# Designing a minibinder against a DUF4412 domain-containing protein

The target was a DUF4412 domain-containing protein from Verrucomicrobiota.

Target sequence: MIFRQYLTFASLLMSLFFSTGCFESIEGFKNEIENMQVPRLMIEARGIDYGGGSGSEMTLPISGTAIKLEREPVVGEYDIINVEMVKVDMGMALLIQITDKGSRELYRRSVTHRGSRIVFTCNGQPFGATRLSGTIEDGQFYTFVEVPDDELGQFVIDLKASIQELQSHYKY

Starting minibinder: MKIKEEFDNPESKEFMEELVKYLEKMKKEMDGESFRVTIFTTKQKIKKMKSFSKKDKEKMYKILDKFLDD

The two are predicted to dock like this:
């Protein structure tokens, strides 16, 4: 009798916690920051022989490839509208869907930065690099990513959710 | 960093003191680009919070911008 009343009371308290916004604590806030996945497309810096360059160097997580990047992204987080995991001849790749604005910027850089690599980053961490080799068709950019095969599915799920949240902030 | 801004709500100051402590740790542990994204995300999440006044949030943004001044 008393045990059943205690369980009902505890269940009610748990409901009130969820109803009153459990994300307003500092610990919940930190978790919200850490779970956000902010995607960008960065470009390899030119003129790497200048010692005081304005970019940063990033190292891909599995291959160990080091790439010096320009500070500003070519395609920012609001111009990346979706990602998909796709099977291609050489394995699993990401299809990154970009706005018309993002596609035009990538094309412009394919002319001015011919042969440079585009690096996909998430929260400022590099995951894949692809040489920029021409026109981007229909806002579709493909890249391999250095994410273990058994983690790639969840990586894409989390990234899609973050893109949806970012797009809701932008409201454009 | 020491928070010199005066908040209208003591809870705003307490929140920012803990947040600054966390962000100082993150700045030491993250590379510069990852940290700049962290500051961006922090601002977006504060913007949506209902716990703080608009005036206190603007002071929070000012403090957060100081992390990016280099």
């Amino acid at each position: 009798m008393i045990f059943r009343q205690y369980l009902t009371f505890a269940s009610l308290l748990m409901s009130l916690f969820f109803s009153t916004g459990c994300f307003e604590s500092i610990e919940g806030f930190k978790n919200e920051i850490e779970n956000m996945q902010v995607p960008r497309l960065m470009i390899e810096a030119r003129g790497i022989d200048y010692g005081g360059g304005s970019g940063s160097e990033m190292t891909l997580p599995i291959s160990g490839t080091a790439i010096k990047l320009e500070r500003e992204p070519v395609v920012g987080e609001y111009d990346i509208i979706n990602v998909e995991m796709v099977k291609v001849d050489m394995g699993m790749a990401l299809l990154i869907q970009i706005t018309d604005k993002g596609s035009r910027e990538l094309y412009r850089r394919s002319v001015t930065h011919r042969g440079s690599r585009i690096v996909f980053t998430c929260n400022g961490q590099p995951f894949g690099a692809t040489r920029l080799s021409g026109t981007i068709e229909d806002g579709q950019f493909y890249t391999f990513v250095e994410v273990p095969d058994d983690e790639l599915g969840q990586f894409v799920i989390d990234l899609k959710a973050s893109i949806q949240e970012l797009q809701s902030h932008y409201k454009y | 960093m020491k928070i010199k801004e005066e908040f209208d709500n003591p809870e705003s100051k307490e929140f920012m003191e803990e947040l600054v402590k966390y962000l100082e740790k993150m700045k030491k542990e993250m590379d510069g680009e990852s940290f700049r994204v962290t500051i961006f995300t922090t601002k977006q999440k504060i913007k949506k919070m209902k716990s703080f006044s608009k005036k206190d949030k603007e002071k929070m943004y000012k403090i957060l911008d100081k992390f990016l001044d280099d």

All structures and binding outcomes described here were predicted by computation rather than measured.

## Helix 1 and the central loop

The first round combined L19Q and D31E, which the calculation strongly disfavored. The binder's Leu19, in helix 1, had rested against target Phe29, while its loop residue Asp31 hydrogen-bonded to target Gln125. The variant had no reliable binding mode. Polar glutamine may have suited the aromatic ring poorly, but neither mutation was tested alone.

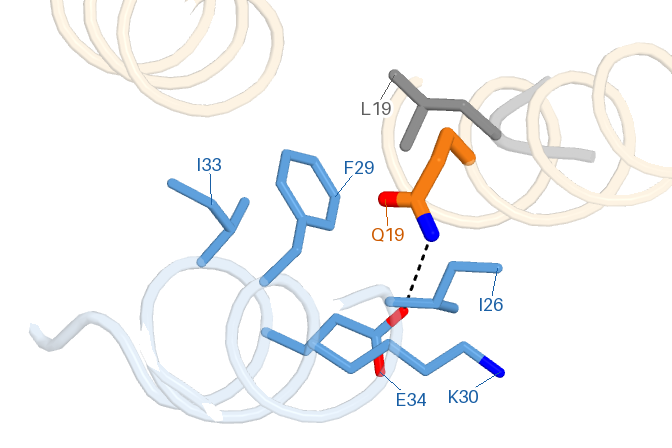
L19Q near target Ile26, Phe29 and Ile33, with the old side chain gray, the new one orange and target residues blue. Throughout, dashed lines are the polar contacts of just the one model drawn; only those that persist from model to model count as bonds in the text.

The second round, E29K with T38V, ranked higher and became the parent sequence. In helix 2, the binder's new Val38 packed against target Met36, plausibly helped by exchanging a hydroxyl for a methyl group, whereas Lys29 only grazed target Asn123. The binder also shifted: Met26 reached target Glu34, Met30 reached target Asn123, and Asp31 traded target Gln125 for a salt bridge with target Arg40.

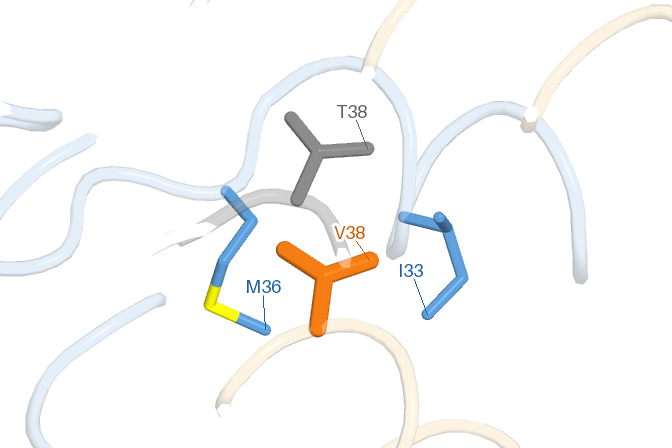
T38V beside target Ile33 and Met36.

In the third round, D31E with S51H came out far behind in the prediction. Besides its salt bridge, the binder's Asp31 had contacted target Asn123 and Gly124, while Ser51, in a later loop, had no consistent partner. The variant could not be placed reliably, leaving the cause unresolved.

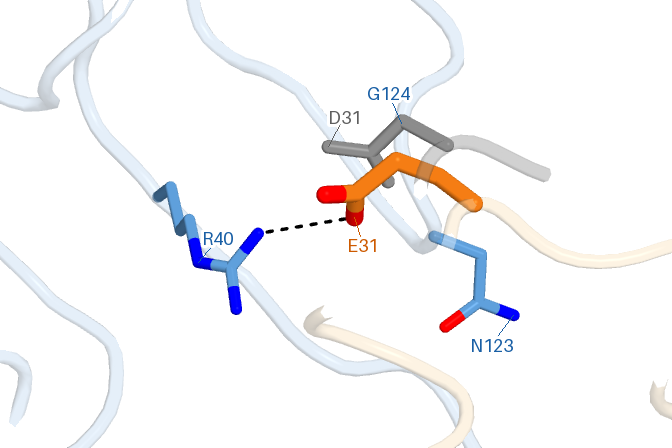
D31E near target Arg40, Asn123 and Gly124.

F15L and E18K, in round four, were predicted to be tolerated, and the parent sequence was retained. Like the phenylalanine before it, the binder's Leu15 lay against target Ile26 and Phe29, suggesting that an aliphatic side chain sufficed there. Lys18 gave up the glutamate's contact with target Ile26 at no evident cost.

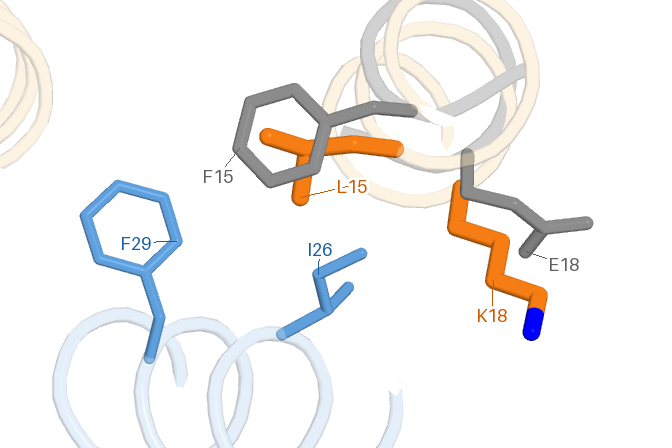
F15L and E18K beside target Ile26 and Phe29.

Round five paired D31I with I46N and was predicted to be severely damaging. No dependable complex emerged. Isoleucine at binder position 31 could not form a salt bridge with target Arg40, and asparagine replaced the nonpolar Ile46 that had covered target Phe29. Either change might have been responsible.

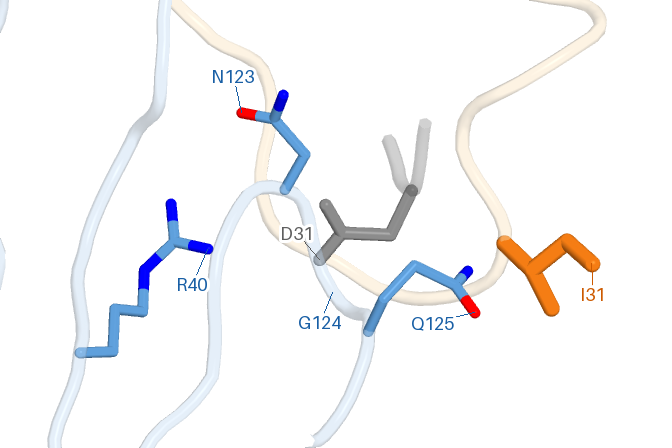
D31I, overlaid on the earlier design's pose, near target Arg40, Asn123, Gly124 and Gln125.

## Side chains along the two helices

S34D and K45E ranked far lower in round six, with no trustworthy placement on the target. The binder's Ser34 had hydrogen-bonded to target Arg40, and Lys45 had formed salt bridges with target Glu32 and Glu165. Reversing that lysine's charge probably turned attraction into repulsion, although S34D may also have contributed.

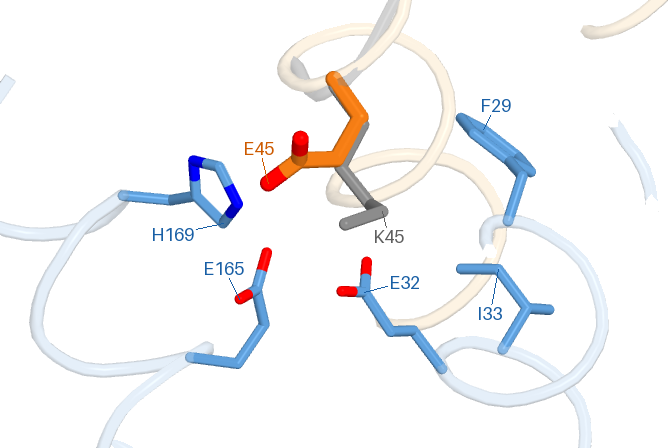
K45E, overlaid on the earlier design's pose, near target Phe29, Glu32 and Glu165.

Round seven introduced Y22I and K25R, a pair strongly favored by the calculation and adopted into the parent sequence. The binder's Tyr22 had contacted target Lys30, whereas Ile22 packed against both Lys30 and Glu34, presumably along their aliphatic portions. Arg25 formed a salt bridge with target Glu34 where the lysine had lacked a stable partner, perhaps through its longer reach. Binder Phe52 also gained contact with target Ile26. The two mutations' contributions could not be separated.

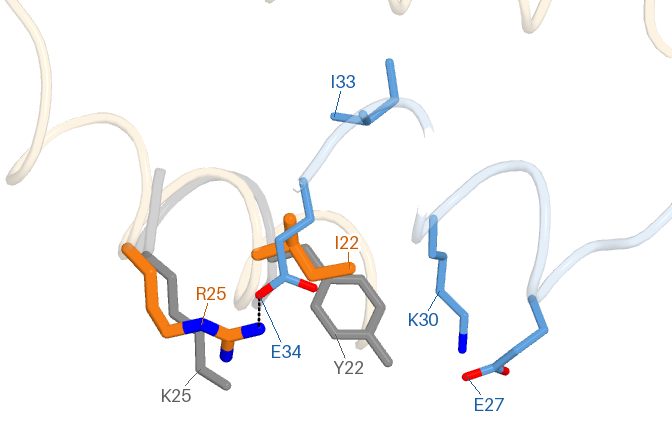
Y22I and K25R beside target Lys30, Ile33 and Glu34.

F40H with Q44M left the ranking essentially unchanged in round eight and was not kept. The binder's His40 only brushed target Tyr78, much as the phenylalanine had, and Met44 took over the glutamine's packing against target His169. These positions appeared permissive.

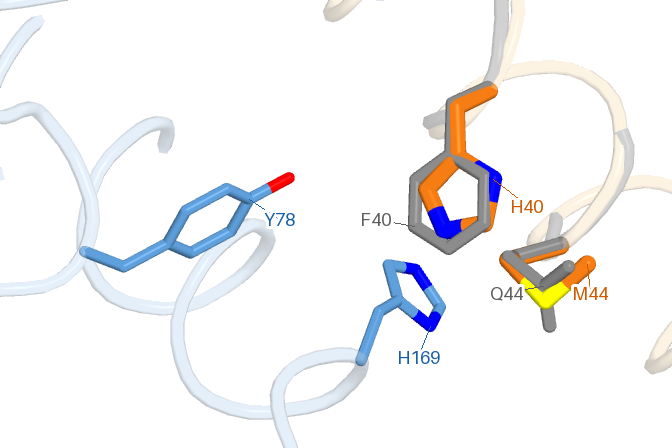
F40H and Q44M near target Tyr78 and His169.

In round nine, M26K and T42A came out level with the parent sequence, which stayed in place. The binder's Lys26 preserved the methionine's packing on target Ile33 and Glu34 and added hydrogen bonds to the backbone of target Glu34 and Met36. Smaller Ala42 scarcely reached target Phe29, on which the threonine had rested. Gains and losses may have cancelled.

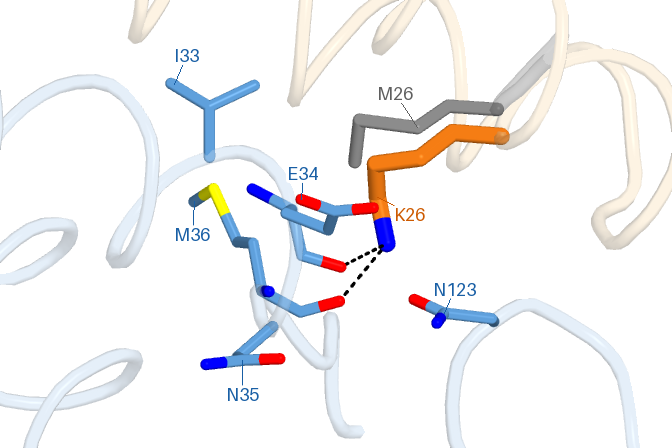
M26K beside target Ile33, Glu34 and Met36.

## The end of helix 1 and the adjoining loop

I22T with D31E ranked lower in round ten. The binder's Thr22 still touched target Glu34 but lost target Lys30, and Phe52 left target Ile26. Glu31 retained the salt bridge to target Arg40, so glutamate could serve that role. Reduced nonpolar packing at position 22 was therefore a plausible, though unproven, explanation.

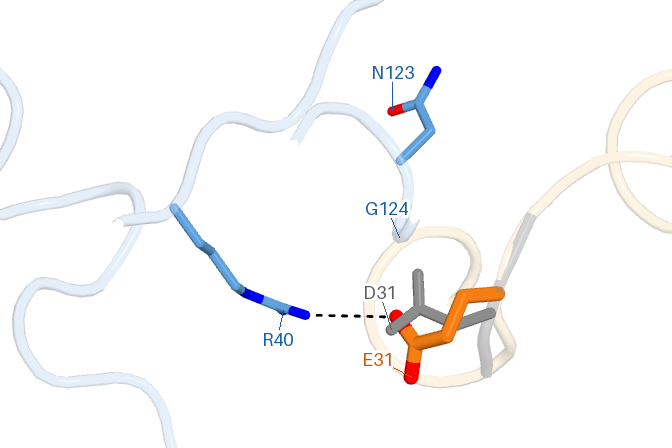
D31E beside target Arg40, Asn123 and Gly124.

The calculation heavily disfavored I22W with M30Q in round eleven. The binder's Trp22 reached target Ile33 as well as Lys30 and Glu34, but Gln30 lost the methionine's contact with target Asn123. The binder moved, pulling Met26 off the target and taking Arg25 from target Glu34 toward the like-charged target Lys30. The bulky indole may have forced this displacement.

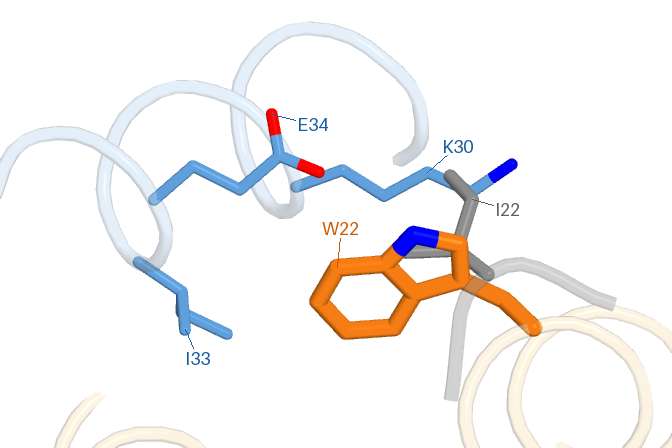
I22W against target Lys30, Ile33 and Glu34.

Round twelve, F15Q with D31Y, came out behind in the prediction. The binder's Gln15 hydrogen-bonded to the backbone of target Ile26 but no longer covered target Phe29. Tyr31 packed against target Gly124 and Gln125 without the salt bridge to Arg40, and binder Ser34 also lost that arginine. The new contacts apparently did not compensate.

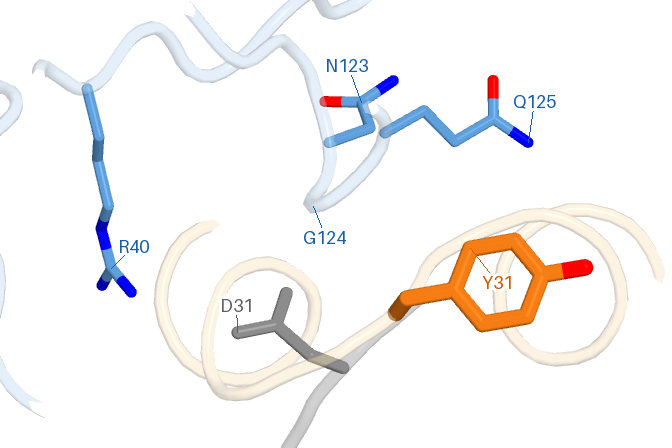
D31Y near target Arg40, Asn123, Gly124 and Gln125.

## Helix 2 and its surroundings

S34Y and K45Y, in round thirteen, were predicted to be highly damaging. The binder's Tyr34 packed against target Arg40 in place of the serine's hydrogen bond, and Asp31 lost its salt bridge there. Tyr45 hydrogen-bonded to the backbone of target Glu24 and Ser25, abandoning target Glu32 and Glu165. Binder Phe15 and Leu19 also left target Phe29. As in round six, losing the lysine's positive charge was a likely factor.

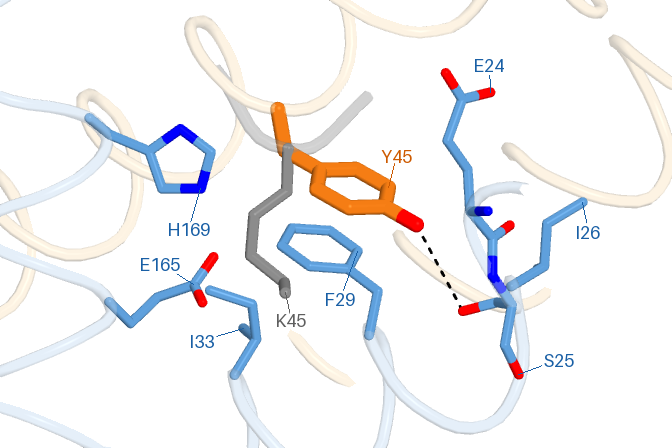
K45Y near target Glu24, Ser25, Phe29 and Glu165.

Round fourteen, K29E with E33K, ranked about the same and was not carried forward. Binder position 29 remained marginal with either charge, hinting that T38V had mattered more in round two. The binder's Lys33 approached target Arg40 more closely than the glutamate had, and the contacts did not explain why these like charges carried no clear penalty.

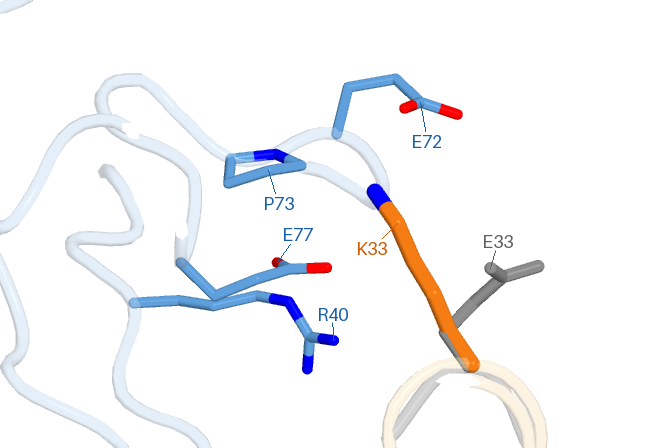
E33K near target Arg40 and Glu77.

T41V and Q44M were predicted to be tolerated in round fifteen, without displacing the parent sequence. The binder's Val41 matched the threonine's packing on target Met36 and Glu165, suggesting that the hydroxyl was dispensable. Met44 again lay against target His169.

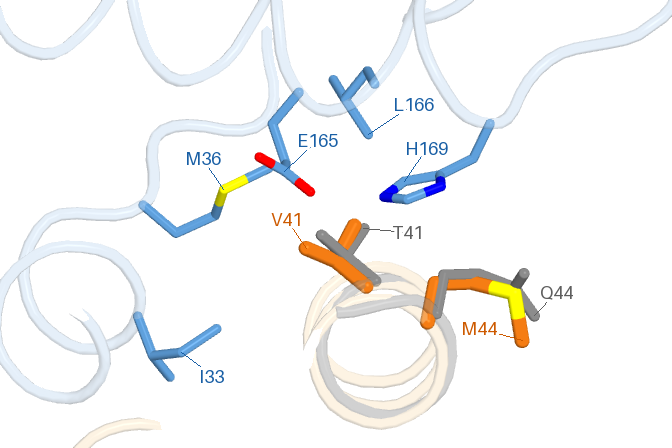
T41V and Q44M near target Met36, Glu165 and His169.

## The interface as a whole

The best design came from round seven and carried Y22I, K25R, E29K and T38V. It ranked far above the starting sequence, with a confidently predicted interface.

Final minibinder: MKIKEEFDNPESKEFMEELVKILERMKKKMDGESFRVVIFTTKQKIKKMKSFSKKDKEKMYKILDKFLDD

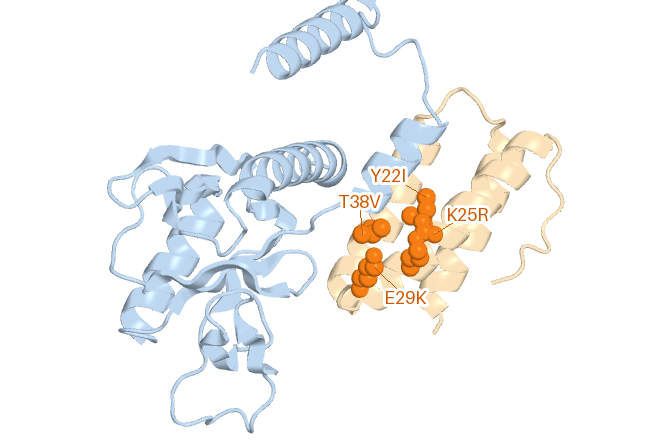
The final complex, with the target pale blue, the binder pale orange and side chains that differ from the start as orange spheres.

Because mutations came in pairs, preferences at single positions remained inferences. The predictions favored nonpolar cover for target Ile26, Phe29 and Met36, supplied by phenylalanine or leucine at binder position 15, Leu19, Val38 and Ile46. They also favored medium-sized Ile22 against target Lys30 and Glu34. Complementary charges surrounded this packing: binder Arg25 for target Glu34, Asp31 with neighboring Ser34 for target Arg40, and Lys45 for target Glu32 and Glu165. Binder positions 18, 26, 29, 33, 40, 41, 42 and 44 accepted the alternatives tried.

The changes to avoid, judging from the disfavored pairs, were polar replacements at binder positions 15, 19, 30 and 46, threonine or tryptophan at 22, loss of the acid at 31, and replacement of Ser34 or Lys45.